Designing a nanobody against the AadA C-terminal domain-containing protein

The target is the adenylyltransferase AadA C-terminal domain-containing protein from Actinomycetes.

Target sequence: MLITMVLMGGSSVFGPAAGEVLEPVPREDLRAALLDGVPGLLGEVETDTRNVLLTFARIWSTLVTGRIWSKDEAASWALARLPVEHRAVLVRARSIYLGLEDERWDDLQDAVWEHVGYVRRQIQAVSGSGVGYSG

Starting nanobody, numbered sequentially along the chain: QVQLVESGGGLVQAGGSLRLSCAASRSVSRFYAVGWYRQAPGKQRELVADILGKNNTNYADSVKGRFTIARDNAKNTAYLQMNSLKPEDTAVYYCNAVIKLDGYLDLWGQGTQVTVSS

Structure prediction before any mutation:
């Protein structure tokens, strides 16, 4: 599914024409909501691995592109940009999500954490979350 | 409330060493992620080093081989050992950690100044 439709909402009111339905630049409220979800994802890496990987892909793609992506579309977007060593766990997460593979993460936790670390650092770099102050 | 408190910054000559510490102000269950960032005047804050999960570490290229990040969950403390310091390492250094109390918190310290004189 294309993510472009979310943008019928408020973030497109001051930007692209109403008919475009695109959100090329996320609003500050959307960015804050996406970033607020990252700590909880880090706590669930080992217990909800598939969902964590796909949600990181959605956060990353939305922050970079300003568009809302389905989990499948966000995974495809991320796979095109990831270093080869970080792709395999996301390929698996996508395959499990699509019903093509049974859920299994035995002995992959190191690779999962390497992937999560990489994507989190990309999110921090593009969002500016590492430059802000939070109390 | 919980805070991250940095210490160990200061003035040092090029080639010297400093060890930064980042301690949670109260006991926490564990650091899910911890990292050191730095910001020089007029520049964006940049990642220096982080640890995620069990022992997944990463370093900025500019500090590899010179800096070492460590975590001591029993003391609720993270460390950054900085060796072979250069004037370009001059910055305010910030600790960041993700912890769990009632919910997950992403906390930043107030920063500690590191100044490396030539």

Nothing here has been measured: all structures and effects on binding are computed predictions.

Trial 1 makes the CDR3 edits N96->F, D106->L and L107->D in the starting design, the first template. The result is a poorer predicted binder. The binder's N96 donates or accepts a hydrogen bond at target R120, whereas phenylalanine cannot, and rests on target L42 instead. Position 106 only skims the target with either side chain, and position 107 loses its faint contact. The nanobody also adopts a different pose, so the lost hydrogen bond is only one possible cause. The edits are discarded.

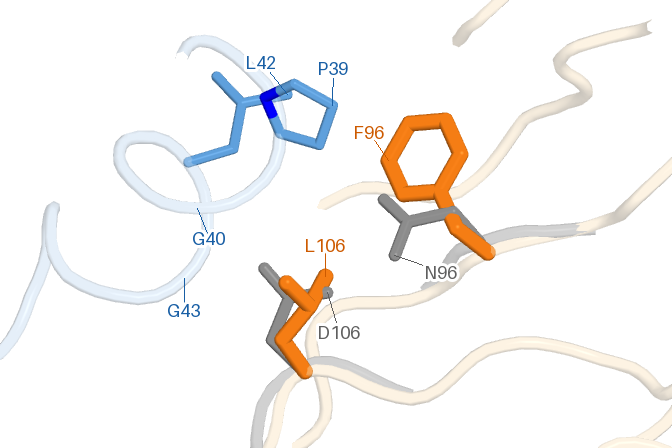
D106->L and N96->F near target P39, G40, L42 and G43, with the old binder overlaid on the new pose; old side chains are gray, new ones orange and target residues blue. Dashes in these pictures mark polar contacts in a single prediction; the text counts only contacts that most of the models share.

Trial 2 combines G53->P and K54->R in CDR2 with L105->Y in CDR3, and is predicted to boost binding. Proline settles against target W113, which glycine only grazed. The binder's K54 had no lasting contact, but R54 lies along target Q109, D110 and W113 and forms a salt bridge with D110. Arginine plausibly suits this spot because its flat, charged end can both cover a ring and pair with an acid. Position 105 makes no persistent contact either way. Elsewhere, the binder's Y32 gains target L42 and its N56 loses target W113. The CDR2 edits are the likelier contributors, and all three enter the template.

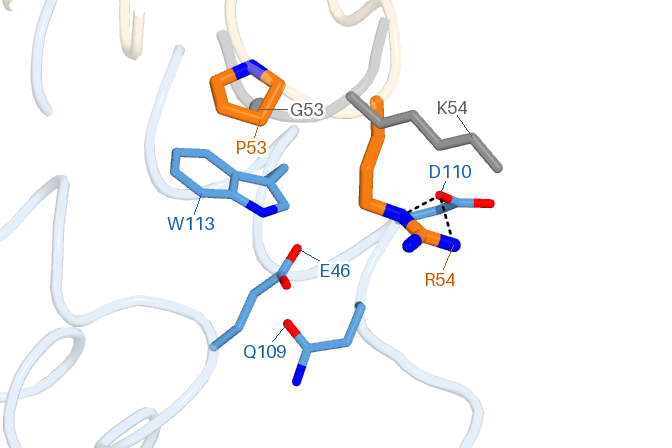
K54->R and G53->P with target E46, Q109, D110 and W113.

Trial 3 tests F31->I and A33->I in CDR1 with L52->Y in CDR2. Together they are predicted to diminish binding sharply. Position 31 remains out of steady contact, while the bulkier I33 presses on target G117. Y52 lies against target E114 and G117, rather than on W113 as leucine did. The pose shifts, bringing the binder's R30 into a salt bridge with target D110 but taking its Y32 off target L42 and G43. Crowding at position 33 may be responsible, though no edit is isolated. The template stands.

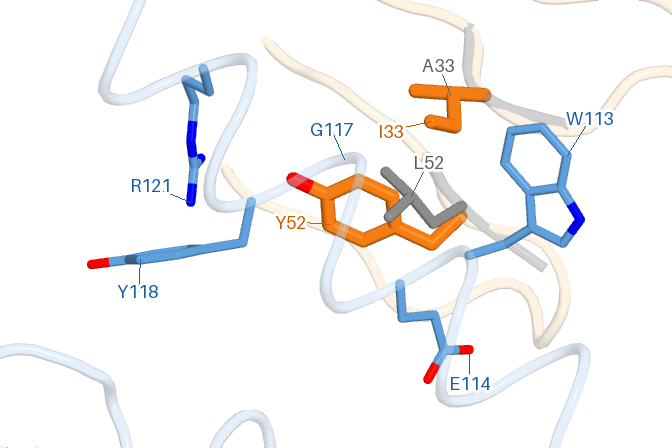
L52->Y and A33->I near target W113, E114, G117 and R121, with the old binder overlaid on the new pose.

Trial 4 makes the single CDR2 edit N56->V, which is predicted to be advantageous. Asparagine touched target E114; valine keeps that contact and adds target W113. A compact nonpolar side chain probably sits more comfortably than an amide beside the tryptophan ring. V56 is carried forward.

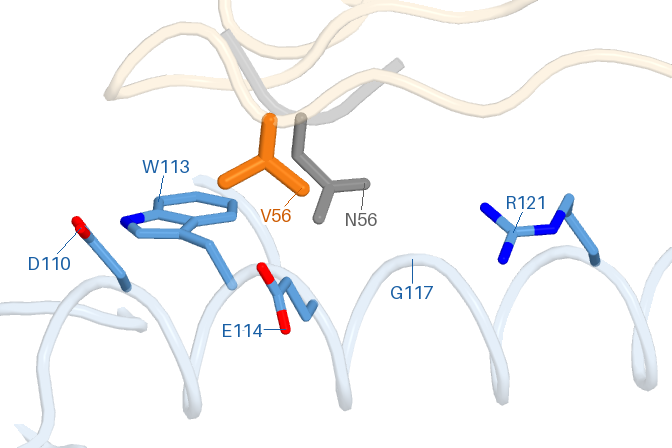
N56->V with target D110, W113 and E114.

Trial 5 pairs V56->I with D106->P, giving a much poorer predicted binder. Isoleucine touches the same target residues as valine, while proline removes an acid that lay loosely near target R120. The pose shifts: the binder's D50 switches its salt bridge from target R121 to R120, and its N96 loses the hydrogen bond to that same R120. Proline may distort CDR3, although the larger isoleucine could also contribute. Neither edit is kept.

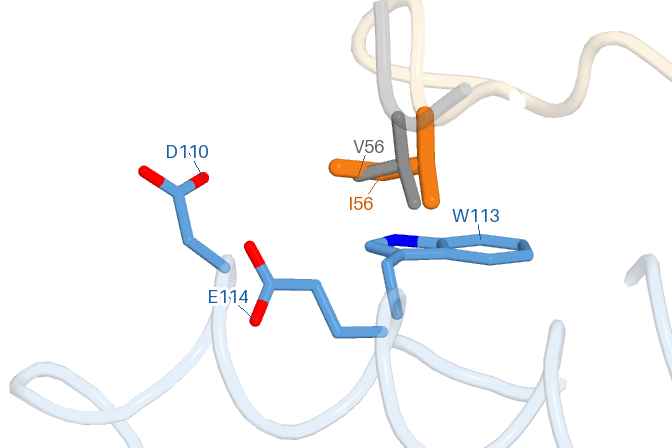
V56->I with target D110, W113 and E114.

In trial 6, the CDR2 edits L52->Y and N58->Y are predicted to stabilize the complex. Leucine touched only target W113, but Y52 stretches across W113, G117 and R120 and hydrogen-bonds to the arginine. Glycine leaves room on a helix surface that a flat ring can fill. Y58 lies against target R121, as asparagine did, presumably offering it a broader face. The same L52->Y edit appeared in trial 3, so the loss there probably depended on the accompanying edits or the different template. Both tyrosines join the template.

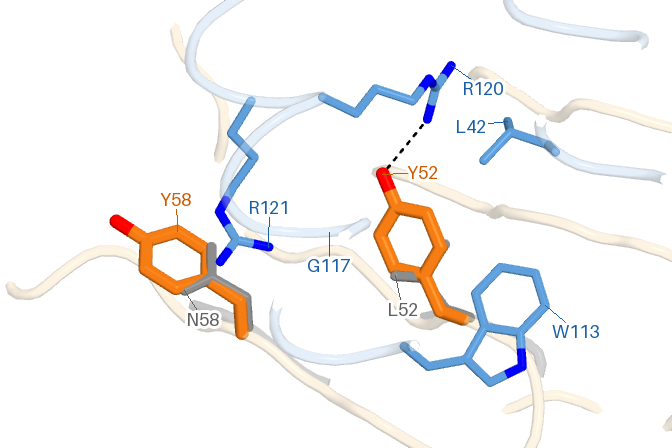
L52->Y and N58->Y with target L42, W113, G117, R120 and R121.

Trial 7 introduces Y32->P in CDR1. The edit is predicted to be tolerated, with no clear gain or loss. Tyrosine rested on target L42 and G43, whereas proline only brushes L42 and W113. The binder's R30 trades a salt bridge with target E46 for a hydrogen bond to the backbone of target G43. The ring at position 32 seems dispensable, but the template keeps it.

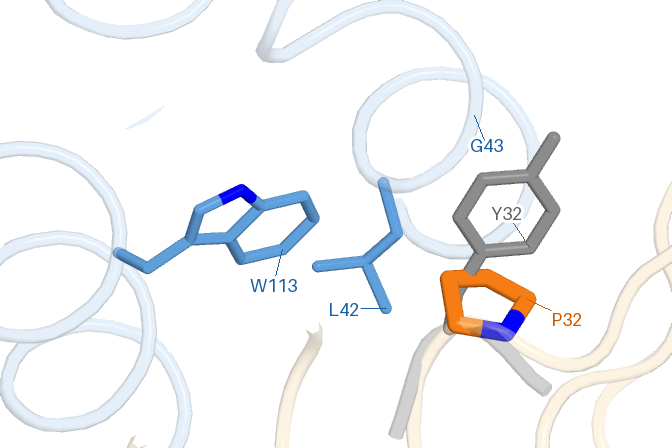
Y32->P with target L42, G43 and W113.

Trial 8, with D50->Y and Y58->E in CDR2, is predicted to diminish binding. The salt bridge to target R121 moves from the binder's position 50 to 58, and Y50 leans on and hydrogen-bonds to target R120. The binder's Y32 and Y37 gain contacts, but its V98 leaves target P39 and L42, and its R30 leaves target E46. Relocating the acid apparently fails to make up for the original arrangement, and the edits are dropped.

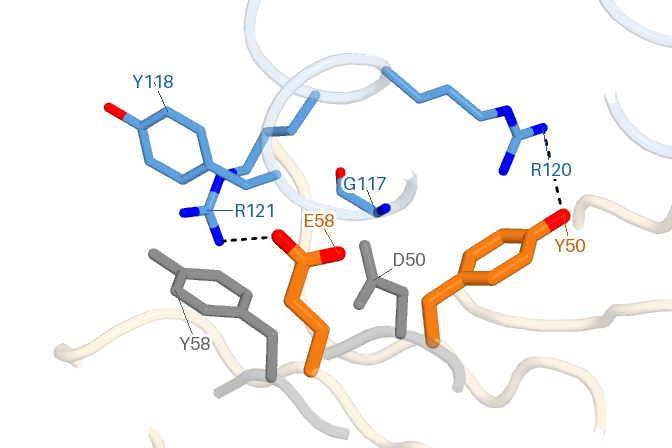
Y58->E and D50->Y with target G117, Y118, R120 and R121.

Trial 9 applies D50->L, Y52->I and Y58->F, a set predicted to be severely damaging. No reliable pose emerges, so the new contacts cannot be described. The edits remove the acid paired with target R121 and the hydroxyl bonded to target R120, suggesting that purely nonpolar side chains serve these arginines badly. The template is unchanged.

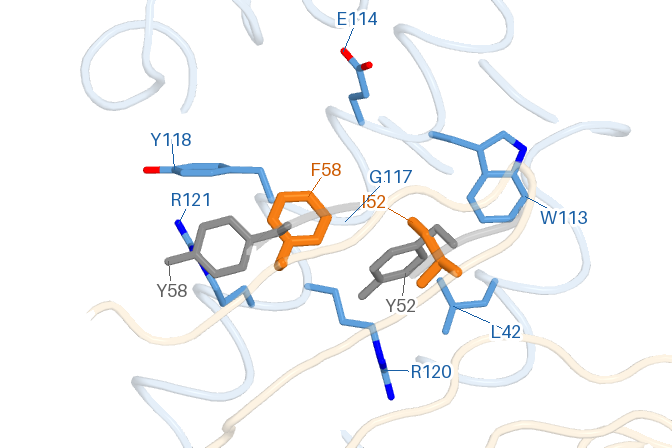
Y52->I and Y58->F near target W113, G117, R120 and R121.

Trial 10 makes Y58->T and V98->P, which are predicted to destabilize the complex. Threonine still touches target R121 and adds a hydrogen bond to it. Proline, in CDR3, meets target P39 and L42 just as valine did. These contacts do not explain the loss; a smaller surface at 58 or a constrained backbone at 98 might. Both edits are set aside.

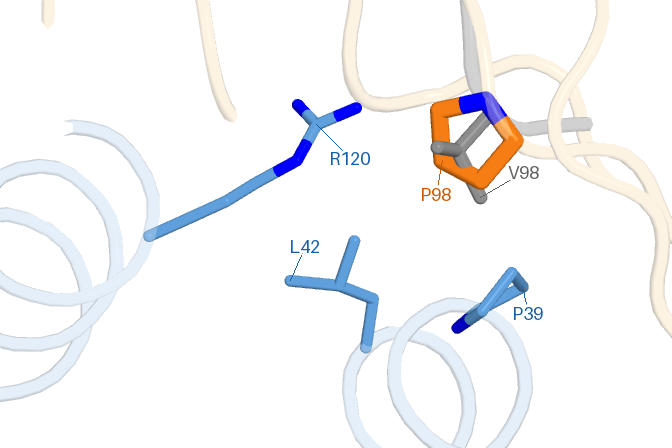
V98->P with target P39, L42 and R120.

Trial 11 combines Y52->I with D106->N and yields a poorer predicted binder. Isoleucine holds target W113 but reaches neither G117 nor R120. The binder's D106 forms a salt bridge with target R120 in this template, which neutral asparagine gives up. The polar links from the binder's R30, D50 and N96 also disappear. Both edits withdraw a partner from target R120, a plausible reason for the decline, and neither is retained.

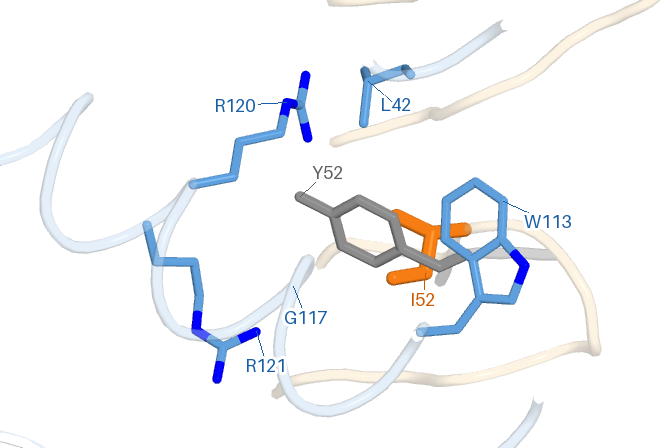
Y52->I with target L42, W113, G117, R120 and R121.

Trial 12 tests Y32->N and Y52->A. The pair is predicted to destabilize the complex greatly. N32 replaces ring contacts with a hydrogen bond to the backbone of target L42. A52 still touches target W113 but leaves G117 and R120, and contacts gained elsewhere do not compensate. Since position 32 tolerated proline, the missing ring at 52 is the stronger suspect. The template stays.

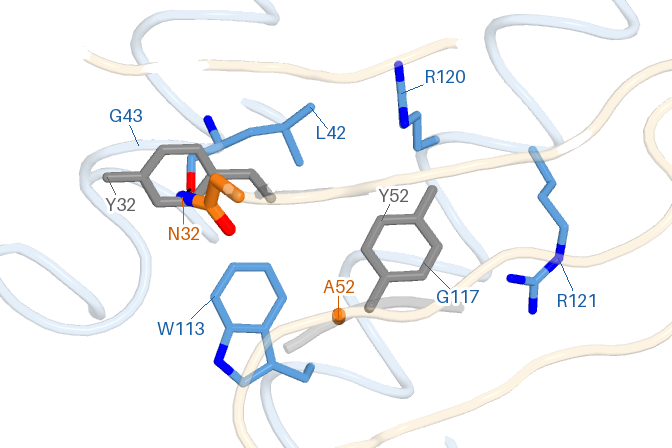
Y52->A and Y32->N with target L42, G43, W113, G117 and R120.

In trial 13, D50->N, Y52->F and Y104->F are predicted to diminish binding markedly. Each phenylalanine preserves its tyrosine's packing, F52 on target W113, G117 and R120, and F104 in CDR3 on target P39, G40 and G43. However, F52 cannot hydrogen-bond to target R120, and N50 scarcely reaches target R121. With shapes so nearly conserved, the loss points to the missing charge and hydroxyls, without separating their shares. The edits are discarded.

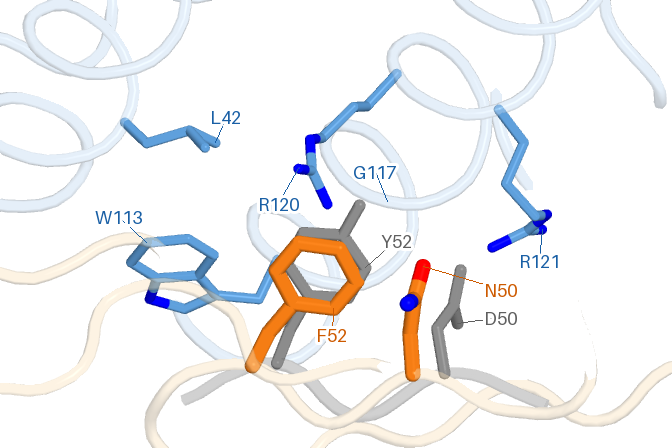
Y52->F and D50->N with target W113, G117, R120 and R121.

Trial 14 makes Y58->H and Y105->W, and predicted binding is essentially unchanged. Histidine keeps a ring against target R121, and position 105 only skims target P39 with either residue. The binder's R30 loses its salt bridge to target E46 at no evident cost. The template keeps its tyrosines.

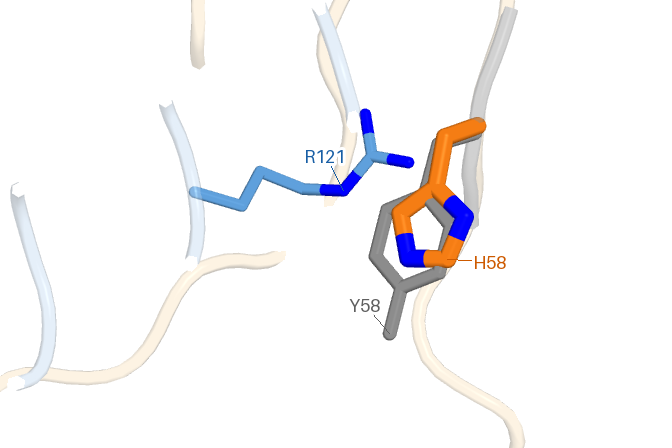
Y58->H with target R121.

Trial 15 brings together R30->S, Y32->V and K100->N, which are predicted to be tolerated, with little net effect. Serine abandons the salt bridge to target E46, valine keeps target L42 but not G43, and position 100 has no stable contact before or after. These positions appear peripheral, and the edits are not adopted.

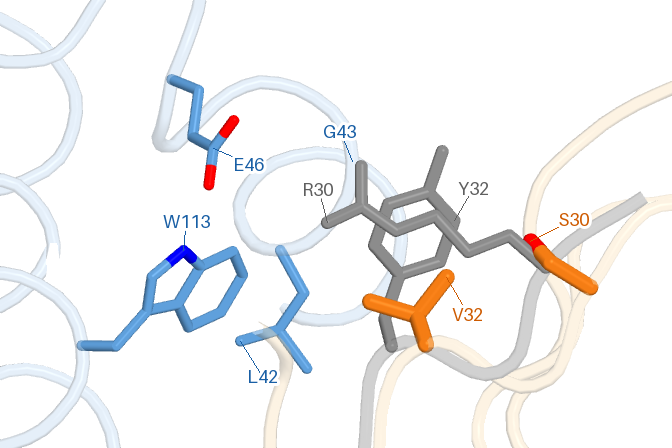
Y32->V and R30->S with target L42, G43, E46 and W113.

The best design is therefore the template from trial 6, carrying L52->Y, G53->P, K54->R, N56->V, N58->Y and L105->Y. It is a far better predicted binder than the starting nanobody, and its interface is modelled with confidence.

Final sequence: QVQLVESGGGLVQAGGSLRLSCAASRSVSRFYAVGWYRQAPGKQRELVADIYPRNVTYYADSVKGRFTIARDNAKNTAYLQMNSLKPEDTAVYYCNAVIKLDGYYDLWGQGTQVTVSS

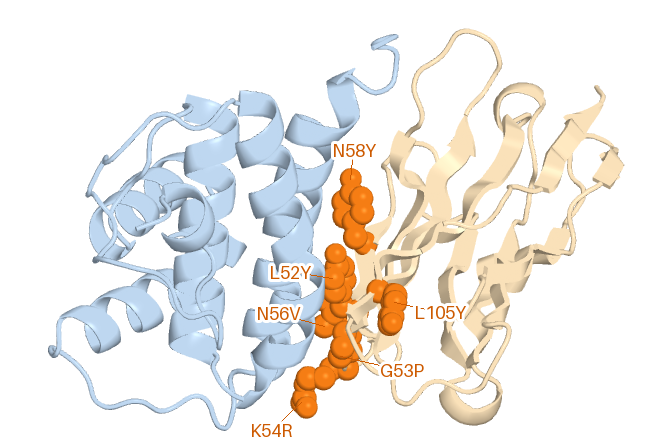
The final complex, with the target pale blue, the binder pale orange and side chains that differ from the start as orange spheres.

The predictions favor a binder whose CDR2 covers the target helix bearing W113, R120 and R121. Around target W113, they favor proline at binder position 53, compact nonpolar valine at 56, and arginine at 54 to pair with target D110. Tyrosine at 52 spans target G117 and offers a hydroxyl to R120, which the binder's N96 and D106 also engage. Target R121 is best served by aspartate at binder position 50 and a ring at 58. The binder's V98 and Y104 cover the neighboring patch around target P39, while positions 30, 32, 100 and 105 appear more permissive.

The changes to avoid, each tested only alongside others, are shrinking Y52 or removing its hydroxyl, replacing D50 or D106 with uncharged residues, adding bulk at 33 or 96, and placing proline at 98 or 106. Above all, the predictions favor close packing on target W113 while target R120 and R121 keep their polar partners.